# Designing a minibinder for a Bacteroidota thioredoxin

Target, thioredoxin from Bacteroidota: MTQVTDSNYKEILSANAVCMFDFSATWCGPCKKLAPIVEEVAKEYEGRAFVGKVDVDDSPEFTDLVGVRNVPTVVFYKNGELQADRLIGASDKSALTAKLNALL

Starting minibinder: VNVHHHGSFSYLTELIEDVNSAEDIIRLIIEAIREFRREMREVASSSGSSRVRRRRRRRLIRRFRFMLNYLLNKLLEELNQ

In silico complex, binder last:
Amino acid sequence: MTQVTDSNYKEILSANAVCMFDFSATWCGPCKKLAPIVEEVAKEYEGRAFVGKVDVDDSPEFTDLVGVRNVPTVVFYKNGELQADRLIGASDKSALTAKLNALL
Amino acid sequence: VNVHHHGSFSYLTELIEDVNSAEDIIRLIIEAIREFRREMREVASSSGSSRVRRRRRRRLIRRFRFMLNYLLNKLLEELNQ
Repeated sequence: MTQVTDSNYKEILSANAVCMFDFSATWCGPCKKLAPIVEEVAKEYEGRAFVGKVDVDDSPEFTDLVGVRNVPTVVFYKNGELQADRLIGASDKSALTAKLNALL
Repeated sequence: VNVHHHGSFSYLTELIEDVNSAEDIIRLIIEAIREFRREMREVASSSGSSRVRRRRRRRLIRRFRFMLNYLLNKLLEELNQ
């Protein structure tokens, strides 16, 4: 799964019509539980949506731009626009795929 | 479980994952504050440039804010049952 950073998020947004970003931290237990689920979604949506992970400690610019205040938080972009719907806290795969399907 | 000052936010986050009562959540908030204060004192006394120390302080404050926000949200959920 691709790591999204302050140095690459703009390119990712310009290259992908639909994006899902998992904002996480290495010290975050719930983030560790969500990670394999996000990885499954990334594989399932390869070629249709970009799915990546953002470390809030390492990428403060993108984190602040998106307005993430809690980890884990999953956000969605469509055509370079941040979507209002986001998933804060623990999520299951069906919640993630439902949001992605609504944007495709 | 009361875990005194073993120096890692990752250890605290493991304990946070398992909490299910308001009392335990409050205890973890207190421990997170103590650990944050300890880490800030370590940065203040560390060697290096003022720019390096300022960057390290900002990382600690950001991490502490995220953890505190998580714990406070968990506490509010518990109190609203």

All structures and binding effects described here are computed, and none has been tested in the laboratory.

## 1. Positions 59 and 66

The first candidate has valine in place of Arg59 and asparagine in place of Phe66, both on binder helix 3. Arg59 bonds to the target's Asp57 backbone and Asp58, while Phe66 rests against target Trp27, Val56 and the loop from Val68 to Val71.

Predicted binding is essentially unchanged, and the starting design remains the current lead. Val59 only grazes target Asp58, and Asn66 hydrogen-bonds to target Asp57. New contacts elsewhere may offset the lost packing.

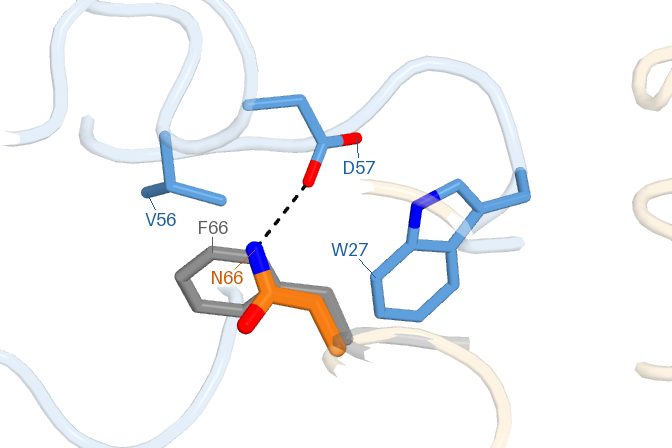
Asparagine (orange) in place of Phe66 (gray), with target Trp27, Val56 and Asp57 (blue) and the old binder overlaid on the new pose. The close-ups each come from a single predicted structure, whose polar contacts are dashed; some don't hold up in repeat predictions, and the text doesn't count them.

## 2. Positions 13 and 66

This candidate has arginine in place of Thr13, a helix 1 contact with target Trp27, and isoleucine in place of Phe66, which also touches that tryptophan.

The predicted effect is positive, and both swaps are kept. The binder shifts: Arg13 lies against target Trp27 and forms a salt bridge with Asp57, while Ile66 meets target Trp27, Val56, Arg69 and Val71. The new charge pair, the more compact hydrophobic side chain or both could be responsible.

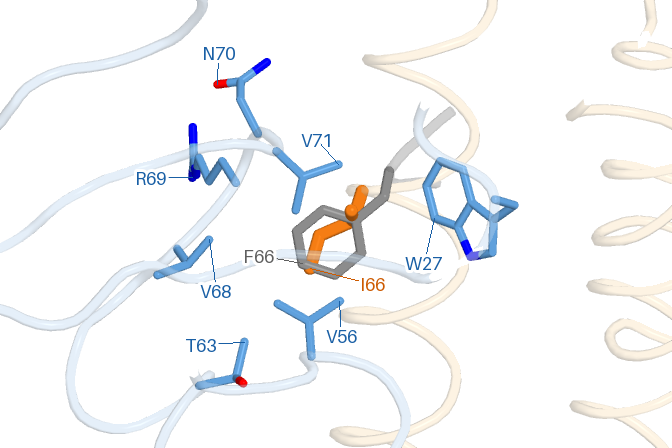
Isoleucine in place of Phe66, with target Trp27, Val56 and Val68 to Val71.

## 3. Position 59

Next comes leucine in place of Arg59, which now rests on target Pro60.

Predicted binding is improved, making this the current lead. Leu59 contacts target Pro60, Glu61 and Asp64, and binder Arg55 gains a salt bridge to Glu61. Leucine probably suits the nonpolar proline ring, leaving neighboring arginines to pair with the acids.

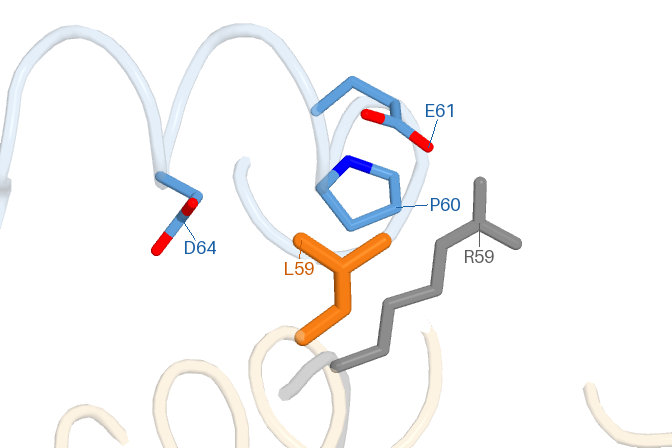
Leucine in place of Arg59, with target Pro60, Glu61 and Asp64.

## 4. Position 58

On helix 3, Arg58 forms a salt bridge with target Asp64. The swap is isoleucine in place of Arg58.

It is expected to hurt and is dropped. Ile58 makes no lasting contact, and binder Arg62 loses its hydrogen bond to the target's Val68 backbone. The missing charge pair is the likely cost.

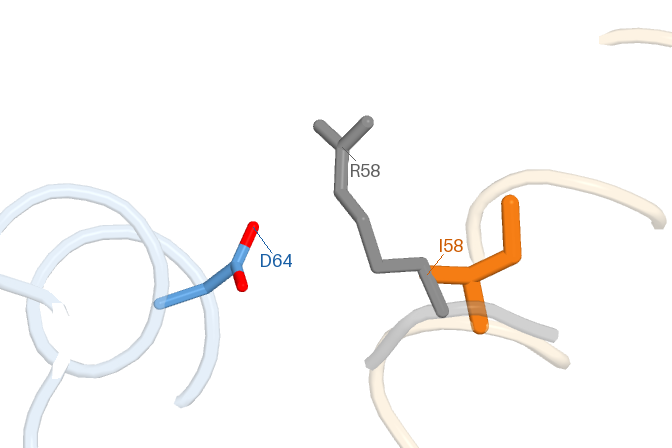
Isoleucine in place of Arg58, with target Asp64.

## 5. Positions 59 and 66

Here the binder has asparagine in place of Leu59 and alanine in place of Ile66. The leucine covers target Pro60, Glu61 and Asp64; the isoleucine now touches target Val56, Val68, Arg69 and Val71.

This candidate is expected to be a much weaker binder and is set aside. It cannot be placed reliably on the target. Stripping hydrophobic bulk from two patches is a plausible cause, though neither swap can be blamed alone.

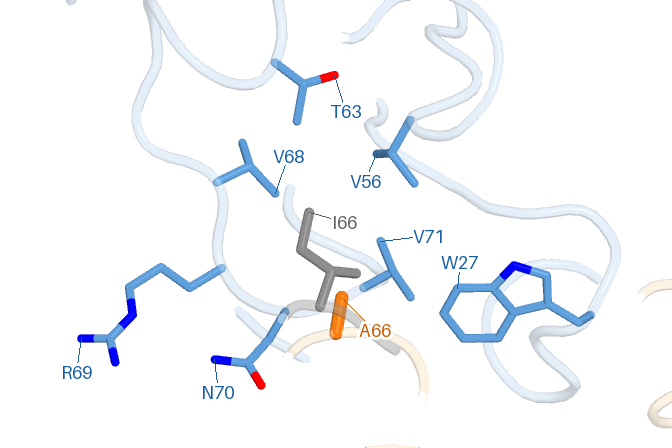
Alanine in place of Ile66, with target Val56, Val68, Arg69 and Val71.

## 6. Position 62

The swap is tyrosine in place of Arg62 on helix 3. The arginine touches target Thr63 and Gly67, pairs with Asp64 and hydrogen-bonds to the Val68 backbone.

Predicted binding is reduced, so the current lead stands. Tyr62 keeps the backbone bond but not the salt bridge, and binder Arg58, Leu59 and Ile66 each lose some packing. The bulky ring may unsettle its neighbors.

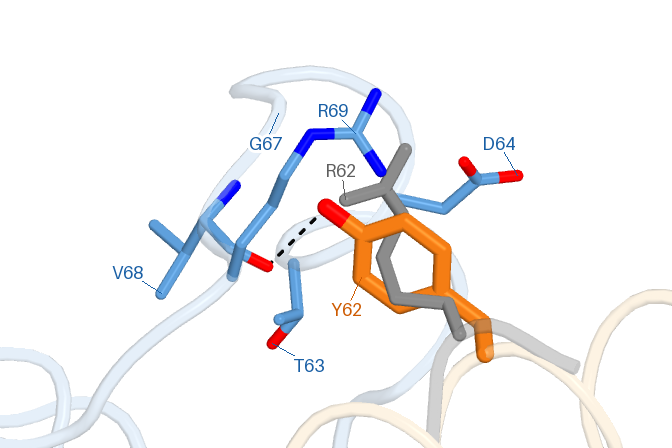
Tyrosine in place of Arg62, with target Thr63, Asp64, Gly67 and Val68.

## 7. Position 63

This candidate carries asparagine in place of Arg63, a helix 3 residue that only brushes target Asp57.

The predicted effect is strongly negative, and arginine stays. Asn63 lightly touches target Val56, Asp57 and Pro60, while binder Arg62 loses contact with target Gly67. These small changes do not explain so large a drop.

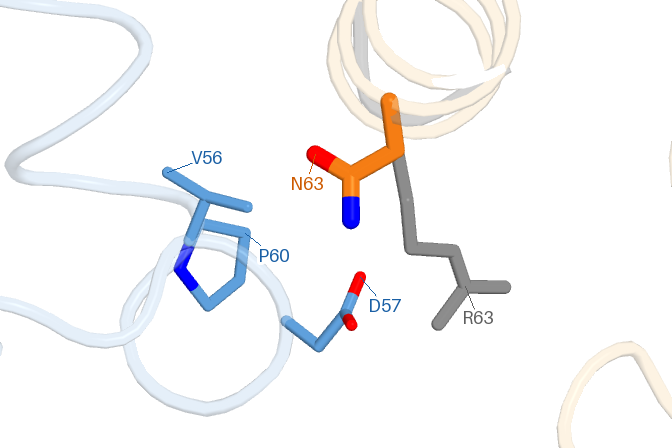
Asparagine in place of Arg63, with target Val56, Asp57 and Pro60.

## 8. Position 62

Now the binder has threonine in place of Arg62, the residue reaching target Thr63, Asp64, Gly67 and Val68.

The swap is expected to help and joins the current lead. Thr62 sits against target Thr63 and hydrogen-bonds to Asp64, and binder Arg63 gains a bond to the target's Asp57 backbone. A salt bridge at 62 thus appears dispensable; unlike tyrosine, a small polar residue may let the helix settle more favorably.

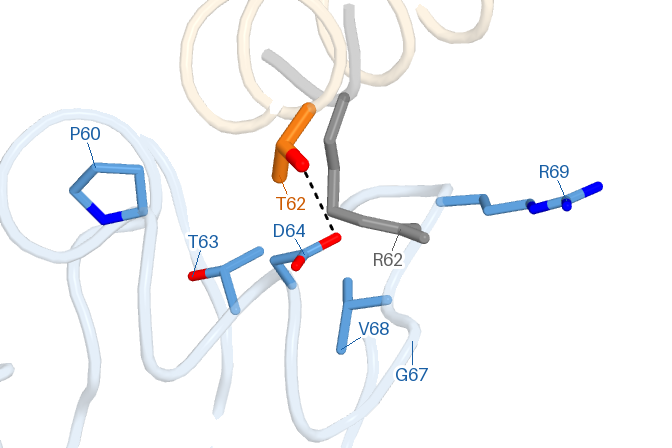
Threonine in place of Arg62, with target Thr63, Asp64, Gly67 and Val68.

## 9. Positions 10 and 45

The swaps are arginine in place of Ser10 on helix 1 and arginine in place of Ser45 on helix 2. Neither serine has a persistent target contact.

Predicted binding is about the same, and neither swap is kept. The arginines also fail to engage the target, which probably explains why their charge adds little.

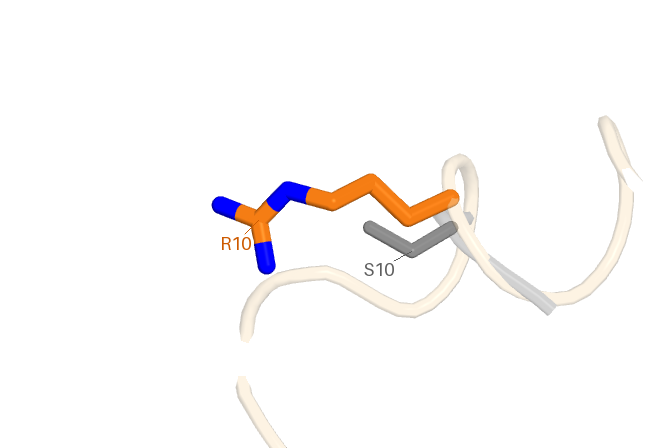
Arginine in place of Ser10, with no target residue near enough to show.

## 10. Position 67

Next is lysine in place of Met67, which leans on target Trp27 from helix 3.

The candidate is expected to be a weaker binder, so methionine stays. Lys67 still touches the tryptophan, but binder Arg13 loses its contacts with target Trp27 and Asp57. The added positive charge may push that arginine away.

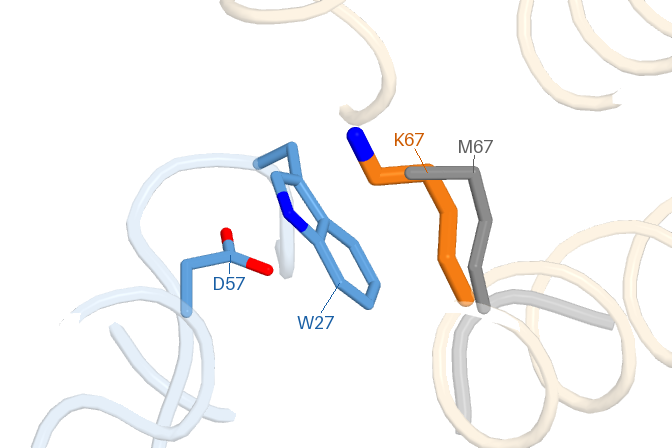
Lysine in place of Met67, with target Trp27 and Asp57.

## 11. Position 70

This candidate has lysine in place of Tyr70. From helix 3, the tyrosine covers target Trp27, Cys28 and Pro30 and hydrogen-bonds to the Gly29 backbone.

Predicted binding is sharply reduced, and the swap is discarded. No dependable bound arrangement emerges. A flexible, charged chain is probably a poor substitute for a ring on this largely nonpolar surface.

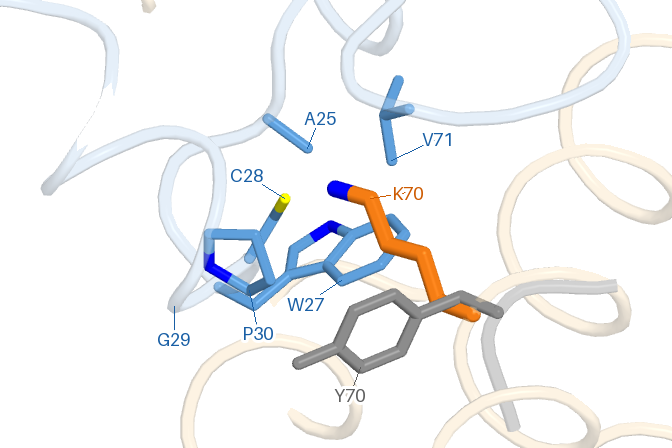
Lysine in place of Tyr70, overlaid on the earlier design's pose, with target Trp27 to Pro30.

## 12. Position 63

The swap is lysine in place of Arg63, which now touches target Asp57 and Pro60 and bonds to the Asp57 backbone.

The predicted effect is roughly neutral, and the current lead keeps arginine. Lys63 touches both residues without the hydrogen bond, suggesting that this bond contributes little.

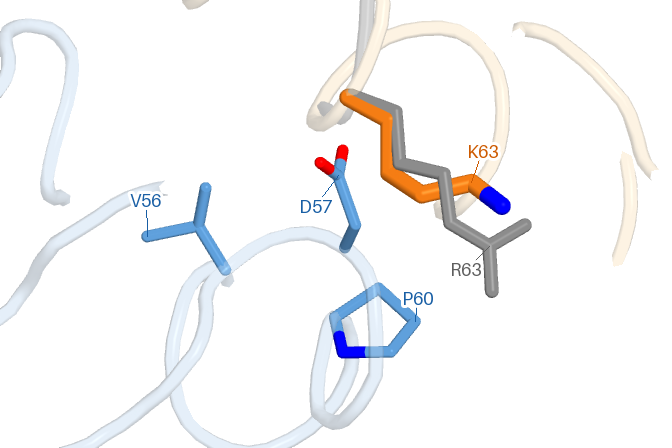
Lysine in place of Arg63, with target Val56, Asp57 and Pro60.

## 13. Position 70

Here the binder carries methionine in place of Tyr70, its contact with the target stretch from Trp27 to Pro30.

This is expected to hurt greatly, and tyrosine is retained. As with lysine, the binder's placement becomes uncertain. Hydrophobicity alone seems insufficient: the flat ring, its hydroxyl or both probably matter.

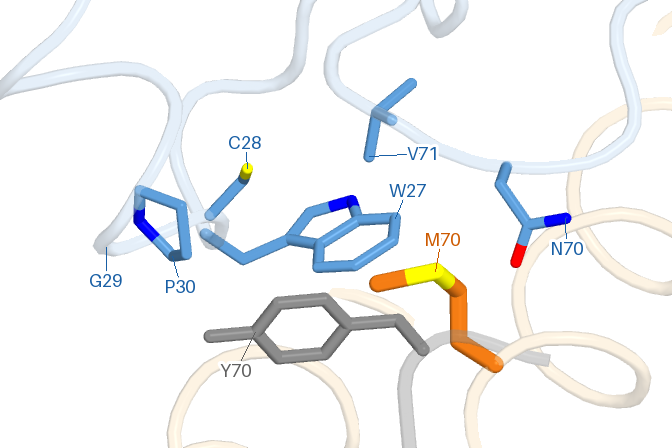
Methionine in place of Tyr70, with target Trp27, Cys28, Gly29 and Pro30.

## 14. Positions 55 and 59

Helix 3 receives leucine in place of Arg55 and phenylalanine in place of Leu59. Arg55 forms a salt bridge with target Glu61, and Leu59 lies against target Pro60 and Glu61.

The predicted effect is negative, and both swaps are dropped. Leu55 has no stable partner, while Phe59 touches target Pro60, Glu61 and Asp64. The lost salt bridge is a plausible cause, but the larger ring may contribute.

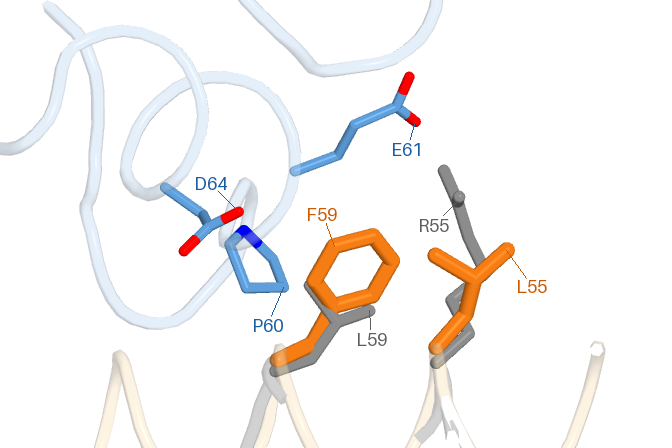
Leucine in place of Arg55 and phenylalanine in place of Leu59, with target Pro60, Glu61 and Asp64.

## 15. Position 58

This candidate has serine in place of Arg58, the salt-bridge partner of target Asp64.

Predicted binding is reduced, leaving the current lead as it is. Ser58 does not hold onto the target. Since both isoleucine and serine fall short, this position probably needs arginine's reach and charge.

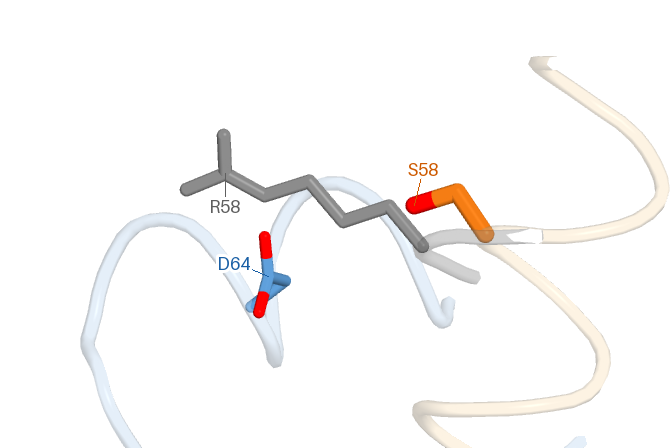
Serine in place of Arg58, with target Asp64.

## 16. Positions 59 and 63

The swaps are glutamate in place of Leu59, which touches target Pro60 and Glu61, and glycine in place of Arg63, which touches target Asp57 and Pro60.

Predicted binding is about unchanged, and neither is carried forward. Glu59 still meets Pro60, while Gly63 scarcely reaches Asp57. Binder Arg55 leaves target Glu61 for Asp6 and the Asp58 backbone, perhaps compensating. A long side chain at 63 is apparently not always required.

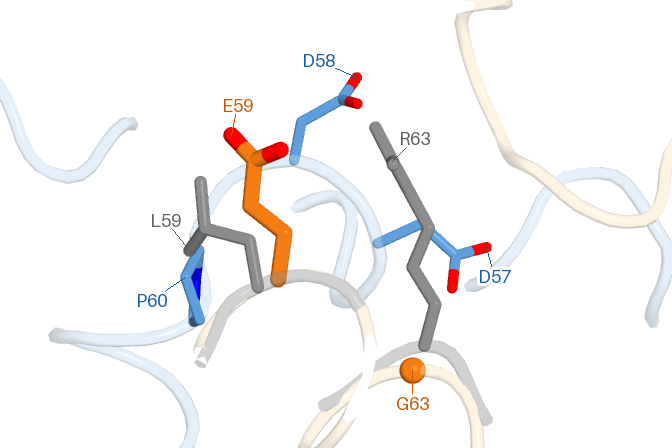
Glutamate in place of Leu59 and glycine in place of Arg63, with target Asp57, Asp58 and Pro60 and the old binder overlaid on the new pose.

## 17. Position 66

Here the swap is asparagine in place of Ile66, which nestles among target Val56, Val68, Arg69 and Val71.

The candidate is expected to be a far weaker binder and is not kept. The binder shifts, with Asn66 touching target Trp27 and hydrogen-bonding to Asp57 and the Val56 backbone, while binder Arg13 loses its salt bridge. Asparagine was tolerated in candidate 1, with different neighbors, so its cost here may reflect disruption of an arrangement that depends on Ile66 and Arg13.

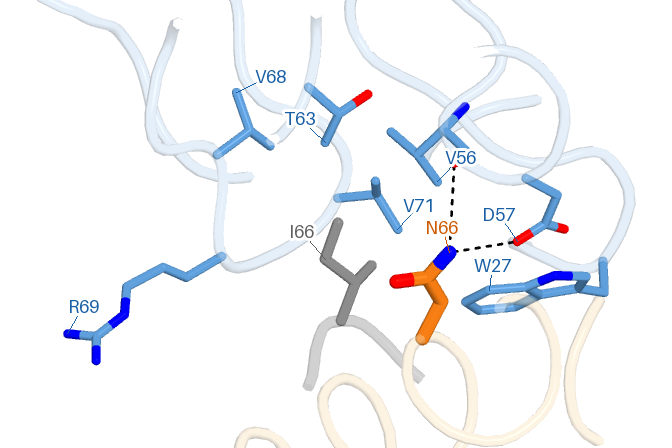
Asparagine in place of Ile66, with target Trp27, Val56, Asp57, Val68 and Val71.

## What this target wants

The best design overall is candidate 8, with Arg13, Leu59, Thr62 and Ile66. Its predicted binding is greatly improved over the start, and its interface is modeled with confidence.

Final sequence: VNVHHHGSFSYLRELIEDVNSAEDIIRLIIEAIREFRREMREVASSSGSSRVRRRRRRLLITRFRIMLNYLLNKLLEELNQ

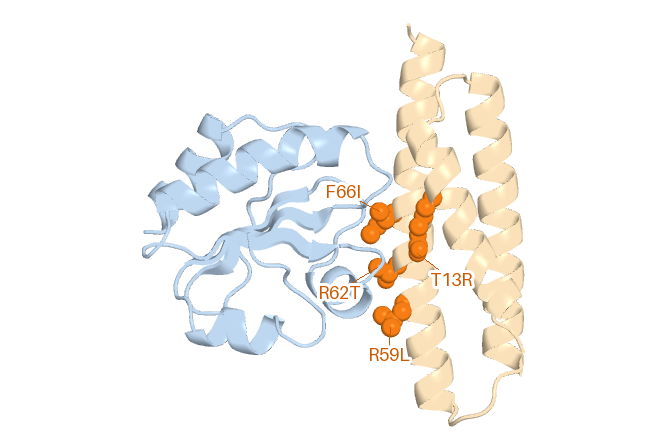
The final complex, with the target pale blue, the binder pale orange and side chains that differ from the start as orange spheres.

The predictions favor an interface carried mainly by binder helix 3, with tyrosine at 70 over target Trp27 to Pro30, isoleucine at 66 among the target's valines and uncharged methionine at 67 beside Trp27. From helix 1, Arg13 reaches target Trp27 and Asp57, although its benefit is never isolated.

Along the target's acidic helix, they favor leucine at binder position 59, a small polar threonine at 62 and arginine at 58 for target Asp64, probably with another at 55 for Glu61. Arginine or lysine serves at 63.

The swaps predicted to be worth avoiding are those that remove the ring at 70 or the charge at 58, or that put lysine at 67, tyrosine at 62 or asparagine at 63. In the final arrangement, a small polar residue at 66 is also strongly disfavored.